Design review of a minibinder against YjbR

The target is the YjbR protein from Actinomycetota, or possibly one domain of it.

Target sequence: MATAQELYDDLIAEHLTRPEVSVGRMLHADGLKVGGKVYAFFSRDRVVLKLPAARAGELVGEGTAEVVRMGSRQMREWVALREPDEVVWRSLMEEAASYVESLGR

Starting binder sequence: MPERLAGLSPEEKQAFLDALVRAADRMGRLELLPMRFPRLERIVRNAEGEDALEEVFDELRRIYGPEFPEFRRLFEEEFERLRREARRRRQ

Predicted starting complex, target first:
Amino acid sequence: MATAQELYDDLIAEHLTRPEVSVGRMLHADGLKVGGKVYAFFSRDRVVLKLPAARAGELVGEGTAEVVRMGSRQMREWVALREPDEVVWRSLMEEAASYVESLGR
Amino acid sequence: MPERLAGLSPEEKQAFLDALVRAADRMGRLELLPMRFPRLERIVRNAEGEDALEEVFDELRRIYGPEFPEFRRLFEEEFERLRREARRRRQ
């Protein structure tokens, strides 16, 4: 039975097969980067993803994802997924990678 | 600037964290913060020793590198303002 951490680890191993993706390491946590910018990381048993604000709002509104806050500030282009779900996490991590890669152009 | 994070009230610790975010935003480098913010938050909220403030600034130096002096200047400005506001509301 896969934990959230185990699902995240499996998915980032898949992402790291792509030459444009790199890991951003930080004390017991790995984030994924494309074009030098973070698009996914794992914190407090949740995968945290960078997505367009409208898309992030949709996911929060339908209950798929949760709002991400830094202090009192809502991060409009970030969401957190708490329930491990391979289909959902794989799809949204790919959306995040594509979005963040597009910002580098 | 406080000498120790452990002496801050919960409201002052909140002001500290909010000031980090505002400084990053004013500098146009907010994108560097989200992955590392959870650790910064843990250090600030759980501060019990004399080294917590140094630990926060060491982490911020890793995040901002040569931009850290500008980040710190903006952070101190924001923190002083927010801390003063928090103290005023208590009185």

No binding measurements enter this document; every structure and effect is predicted.

After M35->H, the binder is predicted to match the affinity of the starting sequence, which serves as the working design. M35, in the binder's helix 2, rests against the target's strand residues V38 and F41. The histidine instead packs against and hydrogen bonds to the target's loop residue H28, and the binder sits in a different pose. One set of contacts seems to replace another of similar value, and M35 stays.

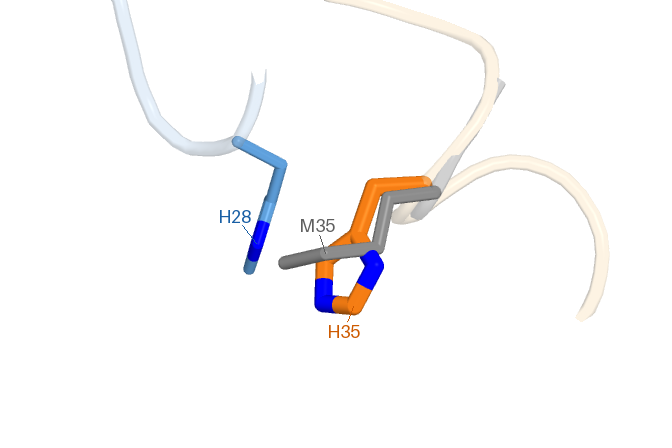
M35->H near target H28, with the old binder laid onto the new pose, the old side chain in gray, the new one in orange and target residues in blue. These views use one predicted model apiece and draw its polar contacts as dashes; a bond that most other predictions lack is treated as absent in the text.

Swap in V21->W/D25->E and the binder is expected to end up much weaker. In helix 1, V21 lies against target M70 and R73, while D25 forms a salt bridge with R73. The variant has no reliable pose. Tryptophan may be too large for the valine's place, or the longer glutamate may misalign the salt bridge, but the pair cannot be separated and both are dropped.

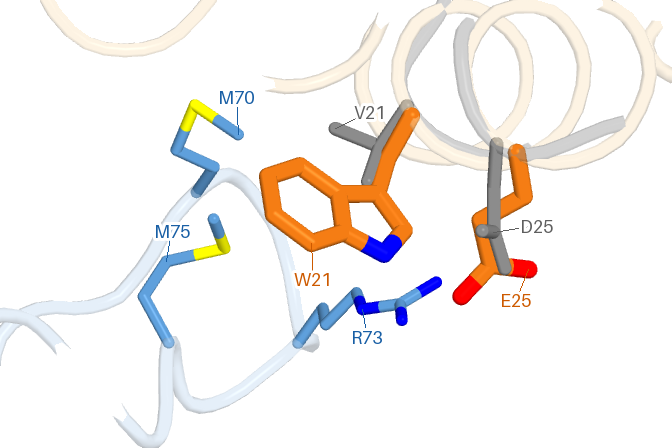
V21->W/D25->E laid onto the earlier design's pose, with target M70, R73 and M75.

With F37->S, predicted affinity is greatly diminished versus the working design. The ring of F37, in helix 2, covers M70 and G71 in a target loop. A small, polar serine probably leaves that surface bare, and no dependable complex emerges. The phenylalanine is retained.

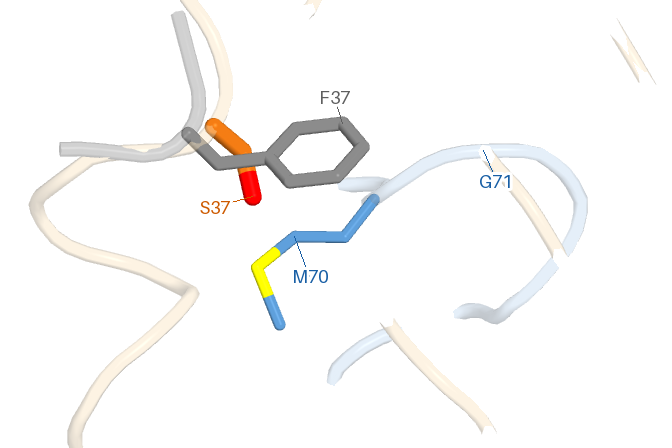
F37->S laid onto the earlier design's pose, beside target M70 and G71.

In silico, R36->L/F37->I should sharply lower affinity for the target. The binder's R36 lies against target M26, and its neighbor F37 against M70 and G71. Both replacements are hydrophobic, yet the binder's placement becomes uncertain. Loss of the ring is a plausible cause given the serine result, though the leucine may contribute too. Neither edit is kept.

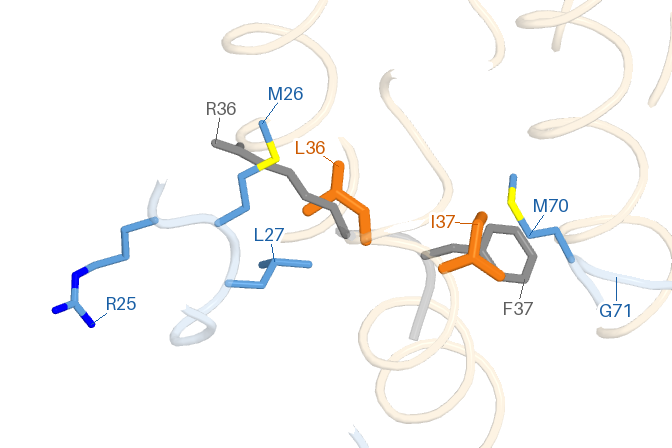
R36->L/F37->I with target R25, M26, L27, M70 and G71.

When Q14->R is modeled, the complex with the target is destabilized. Q14, in helix 1, only grazes target G71 and S72, and the arginine finds no lasting partner. Such a small change in contacts does not explain the loss, although added positive charge may be unwelcome near a loop carrying the target's R69 and R73. Q14 remains.

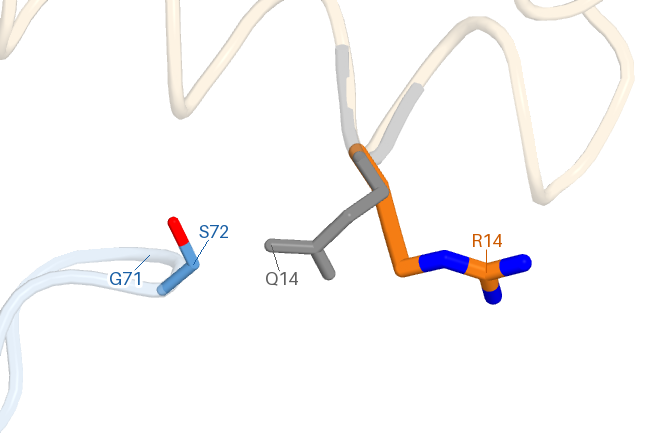
Q14->R beside target G71 and S72.

P38->E likely makes the binder far looser than the working design. P38, in helix 2, sits against the target's strand residue S43. An acid might seem well suited to the adjacent target R44, but the variant cannot be placed with confidence. Perhaps the site needs a nonpolar surface, or the glutamate crowds the negative charge of the binder's own E41. The edit is discarded.

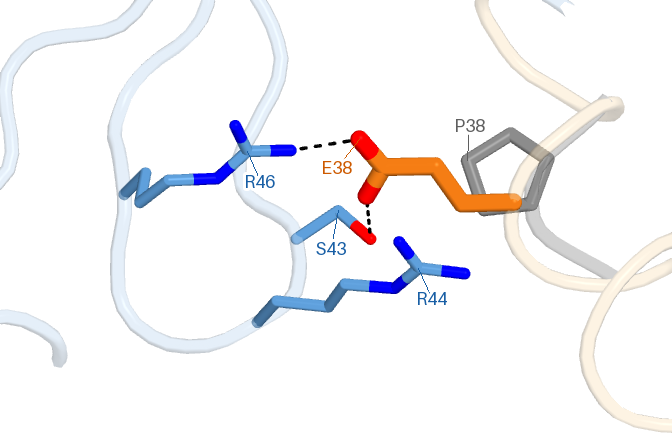
P38->E with target S43, R44 and R46.

After F37->V, the binder is predicted to show a large loss in affinity. Valine keeps the position hydrophobic, but the binder no longer settles into a clear pose. Taken with the serine variant, this suggests that covering target M70 and G71 takes the reach or flat face of the ring, and that hydrophobicity alone is not enough. F37 stays.

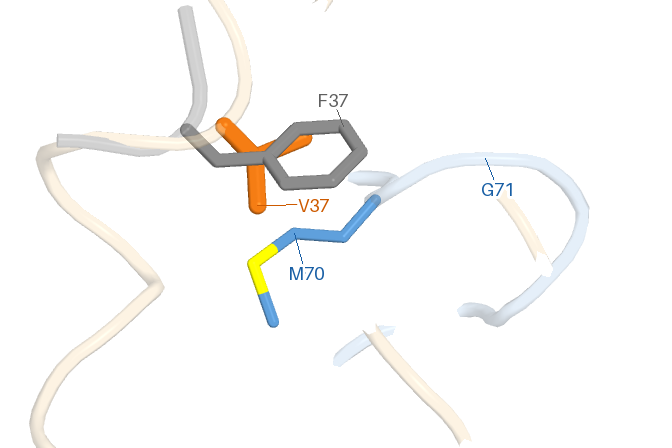
F37->V laid onto the earlier design's pose, beside target M70 and G71.

Swap in E41->K and the modeled binder ends up far weaker. E41, in helix 2, forms a salt bridge with the target's loop residue R44. Lysine puts a positive charge opposite that arginine, presumably turning attraction into repulsion, and the variant has no trustworthy pose. The glutamate is kept.

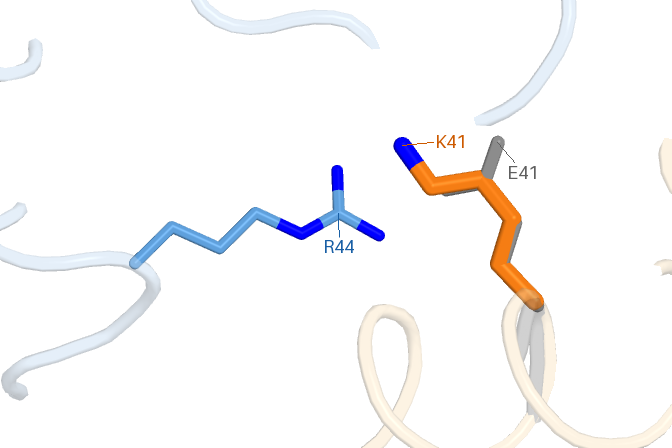
E41->K laid onto the earlier design's pose, with target R44.

With R36->H, predicted affinity is improved over the working design. Arginine and histidine both pack against target M26, so the contacts do not reveal why. A compact, mostly neutral ring may fit the methionine at less cost than a long, flexible cation, particularly with the target's R25 next door. R36->H is carried forward, and this variant becomes the working design.

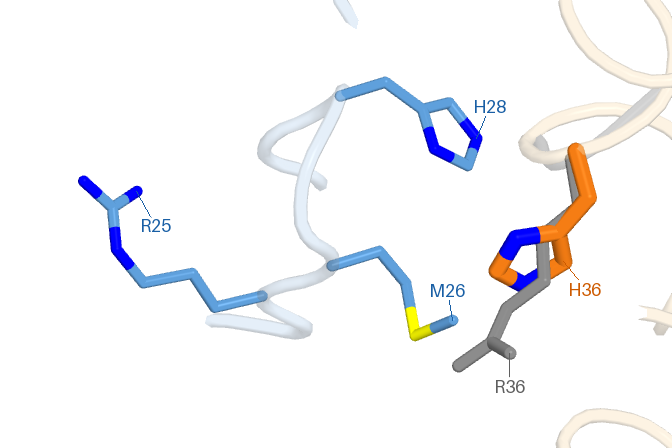
R36->H with target R25, M26 and H28.

In silico, D25->S/H36->G should lower affinity for the target. Serine still hydrogen bonds to target R73 but gives up the aspartate's salt bridge. Glycine loses the histidine's hold on target M26 and may also loosen helix 2. The binder's M35 picks up target A29, apparently too little to compensate. Either edit could account for the loss, and both are set aside.

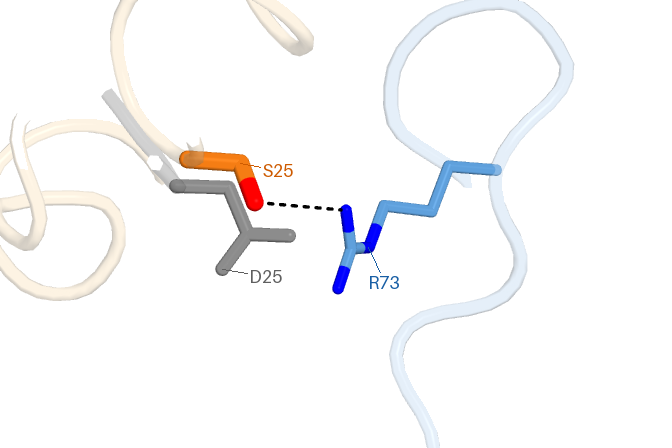
The D25->S edit beside target R73.

When P34->L is modeled, the complex is less stable than that of the working design. P34, in helix 2, meets a hydrophobic patch made of target F41, M70 and W78, and leucine meets the same residues. Elsewhere, binder E31 gains packing with target W78, P38 with R44, and R62 with L27, while binder L30 loses target M70. The larger side chain seems to shift the interface without improving its overall fit, and this variant is not adopted.

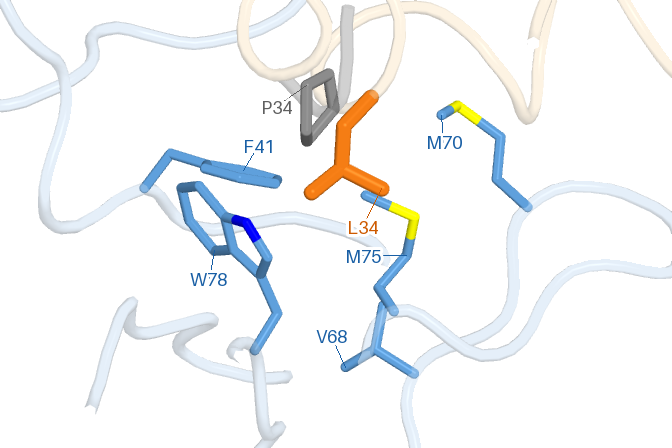
P34->L with target F41, V68, M70, M75 and W78.

L30->E likely makes the binder looser than the working design. L30, in helix 2, lies against target M70 and M75. Glutamate keeps the M75 contact and adds a salt bridge to target R73, but lets go of M70. Since binder D25 already pairs with R73 in the working design, another acid probably adds less than the lost hydrophobic packing was worth. L30 is retained.

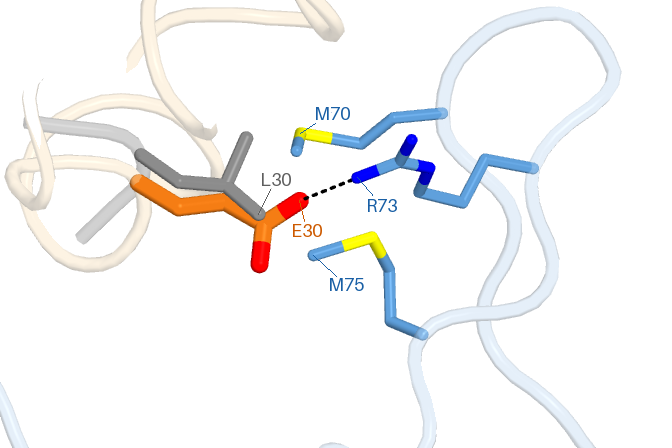
L30->E with target M70, R73 and M75.

After P34->Q, the binder is expected to show a steep loss in affinity, and its pose is unresolved. Glutamine would bring a polar amide into the patch of target F41, M70 and W78, with few partners for hydrogen bonds. Leucine, of similar size, at least keeps the binder docked, so polarity is the likelier problem. The edit is dropped.

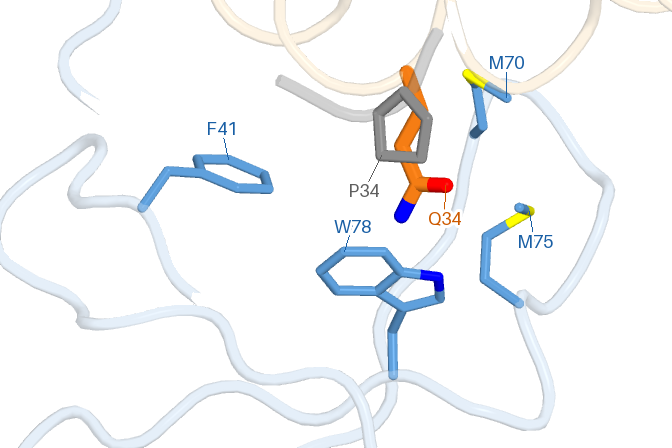
P34->Q with target F41, M70, M75 and W78.

Swap in Q14->Y/F37->V and the binder is predicted to end up much weaker. The edits flank target G71, which Q14 brushes and F37 packs against, and the variant finds no convincing pose. F37->V alone did the same to the starting design, so little is learned about tyrosine except that it does not make up for the missing ring. Neither edit goes forward.

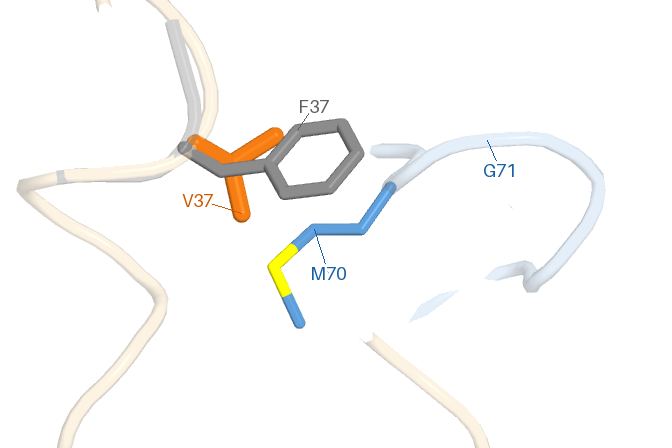
The F37->V edit laid onto the earlier design's pose, beside target M70 and G71.

With P34->L/E59->V, computed affinity is diminished versus the working design. Leucine now reaches target V68 and M75 as well as F41, M70 and W78. In helix 3, E59 only skims target M26, and the valine only skims L27. Binder M35, P38 and R62 also gain packing with target A29, R44 and L27, respectively. The broader contact does not explain the loss, which resembles that of P34->L alone, and the working design stands.

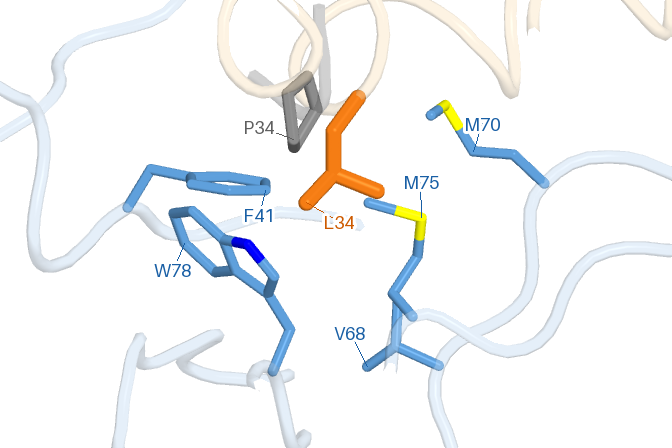
The P34->L edit with target F41, V68, M70, M75 and W78.

In silico, L30->I/R62->K should reduce affinity for the target. Isoleucine keeps the leucine's contacts with target M70 and M75 and adds R73. In helix 3, lysine packs against target L27, whereas the arginine hardly reached M26. Binder D25, M35 and I63 gain packing too, on target R73, A29 and L27, so the contacts give no clear reason for the decline. Isoleucine's branching near the backbone may suit the helix less well, but neither edit is isolated and both are dropped.

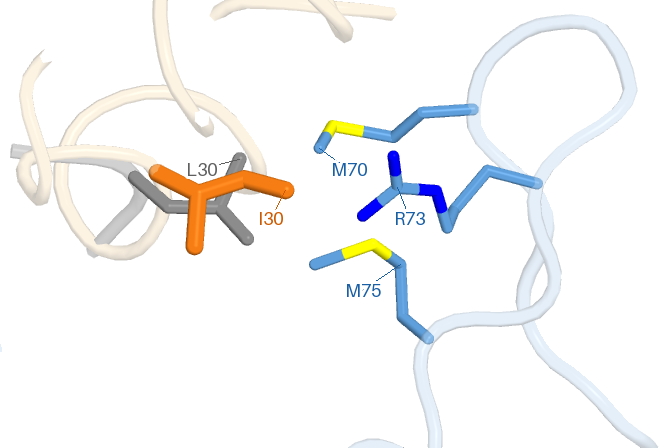
The L30->I edit with target M70, R73 and M75.

When P34->L/P38->F is modeled, the complex is stabilized relative to the working design. L34 keeps the proline's contacts with target F41, M70 and W78 and adds M75. F38 trades target S43 for R44 and R69, whose long side chains and flat charged groups can lie well against an aromatic ring. Binder E31 now packs against target K50 and W78, with a salt bridge to the lysine and a hydrogen bond to the tryptophan, while F37 releases target G71.

Because P34->L alone is predicted to weaken binding, P38->F is what turns the result around in the leucine background. Whether it would help without L34 is untested. Both edits are carried forward into the working design.

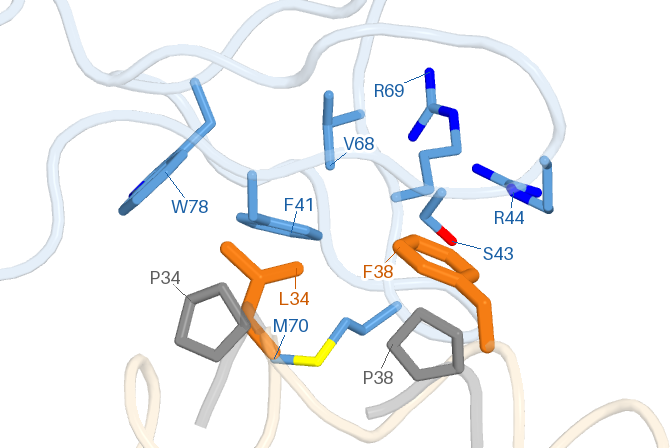
P34->L/P38->F with target F41, S43, R44, V68, R69, M70 and W78.

E31->H/L33->K likely makes the binder much looser than the working design. Both positions lie in helix 2. Histidine loses the glutamate's interactions with target K50 and W78, and lysine only brushes target M26 and M70 where leucine packed against M70. Binder L30 also comes away from target M70 and M75, and L34 from M75. New packing of binder L34, M35 and F37 on target V68, A29 and G71 does not appear to offset this. Polar and hydrophobic contacts go together, so neither edit can be singled out, and neither is kept.

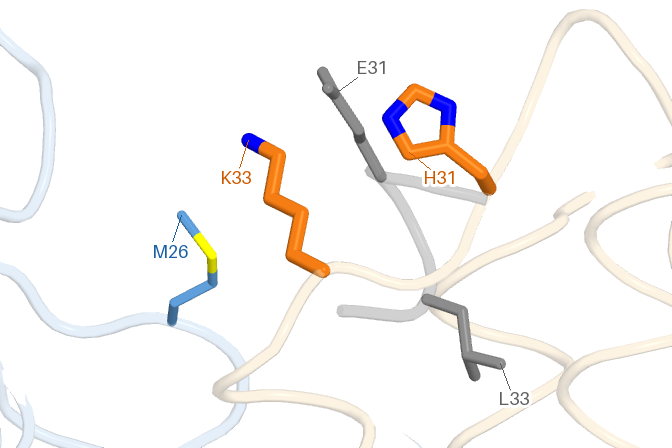
E31->H/L33->K near target M26, with the old binder laid onto the new pose.

The best design overall carries P34->L/R36->H/P38->F. It is predicted to bind far better than the starting design, and its modeled interface is well defined.

Final binder sequence: MPERLAGLSPEEKQAFLDALVRAADRMGRLELLLMHFFRLERIVRNAEGEDALEEVFDELRRIYGPEFPEFRRLFEEEFERLRREARRRRQ

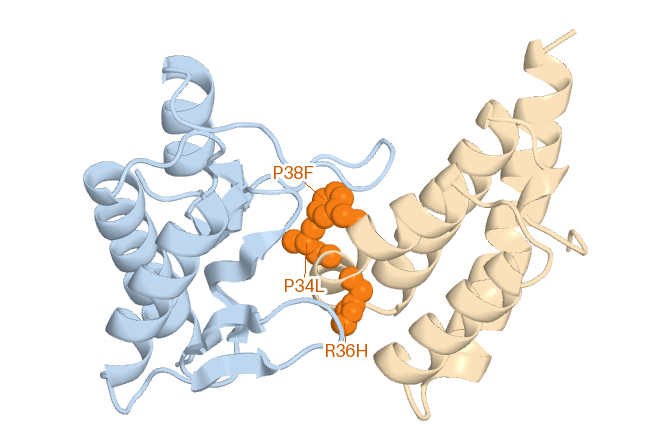
The whole final complex, with the target in pale blue, the binder in pale orange and the side chains that differ from the start as orange spheres.

The predictions favor a binder that surrounds target M70 with nonpolar side chains, here V21, L30, L33, L34 and F37, mostly from helix 2. Position 37 does best with its phenylalanine, and position 30 with its leucine. Position 34 needs a nonpolar residue for the patch around target F41 and W78, but leucine outperforms proline only in the company of F38, whose ring lies against target R44 and R69. At position 36, histidine is preferred to arginine against target M26. Binder M35 covers target M26, V38 and F41, though histidine there did about as well in the starting design, in another pose.

Around this core, the favored design sets binder D25 against target R73 and E31 against K50 and W78, although neither acid was edited alone. Binder D18 hydrogen bonds to the backbone of target S72, R39 hydrogen bonds to target H28, and R62 rests on target L27. E41 is worth keeping, since reversing its charge was very costly in the starting design, even though its salt bridge to target R44 is not seen in the final model.

The predictions argue against smaller side chains at binder position 37, glutamine at 34, glutamate at 30 or 38, and added positive charge at 14 or 41. They also caution against judging an edit by added contacts alone, or discarding it before trying it with a change one helical turn away.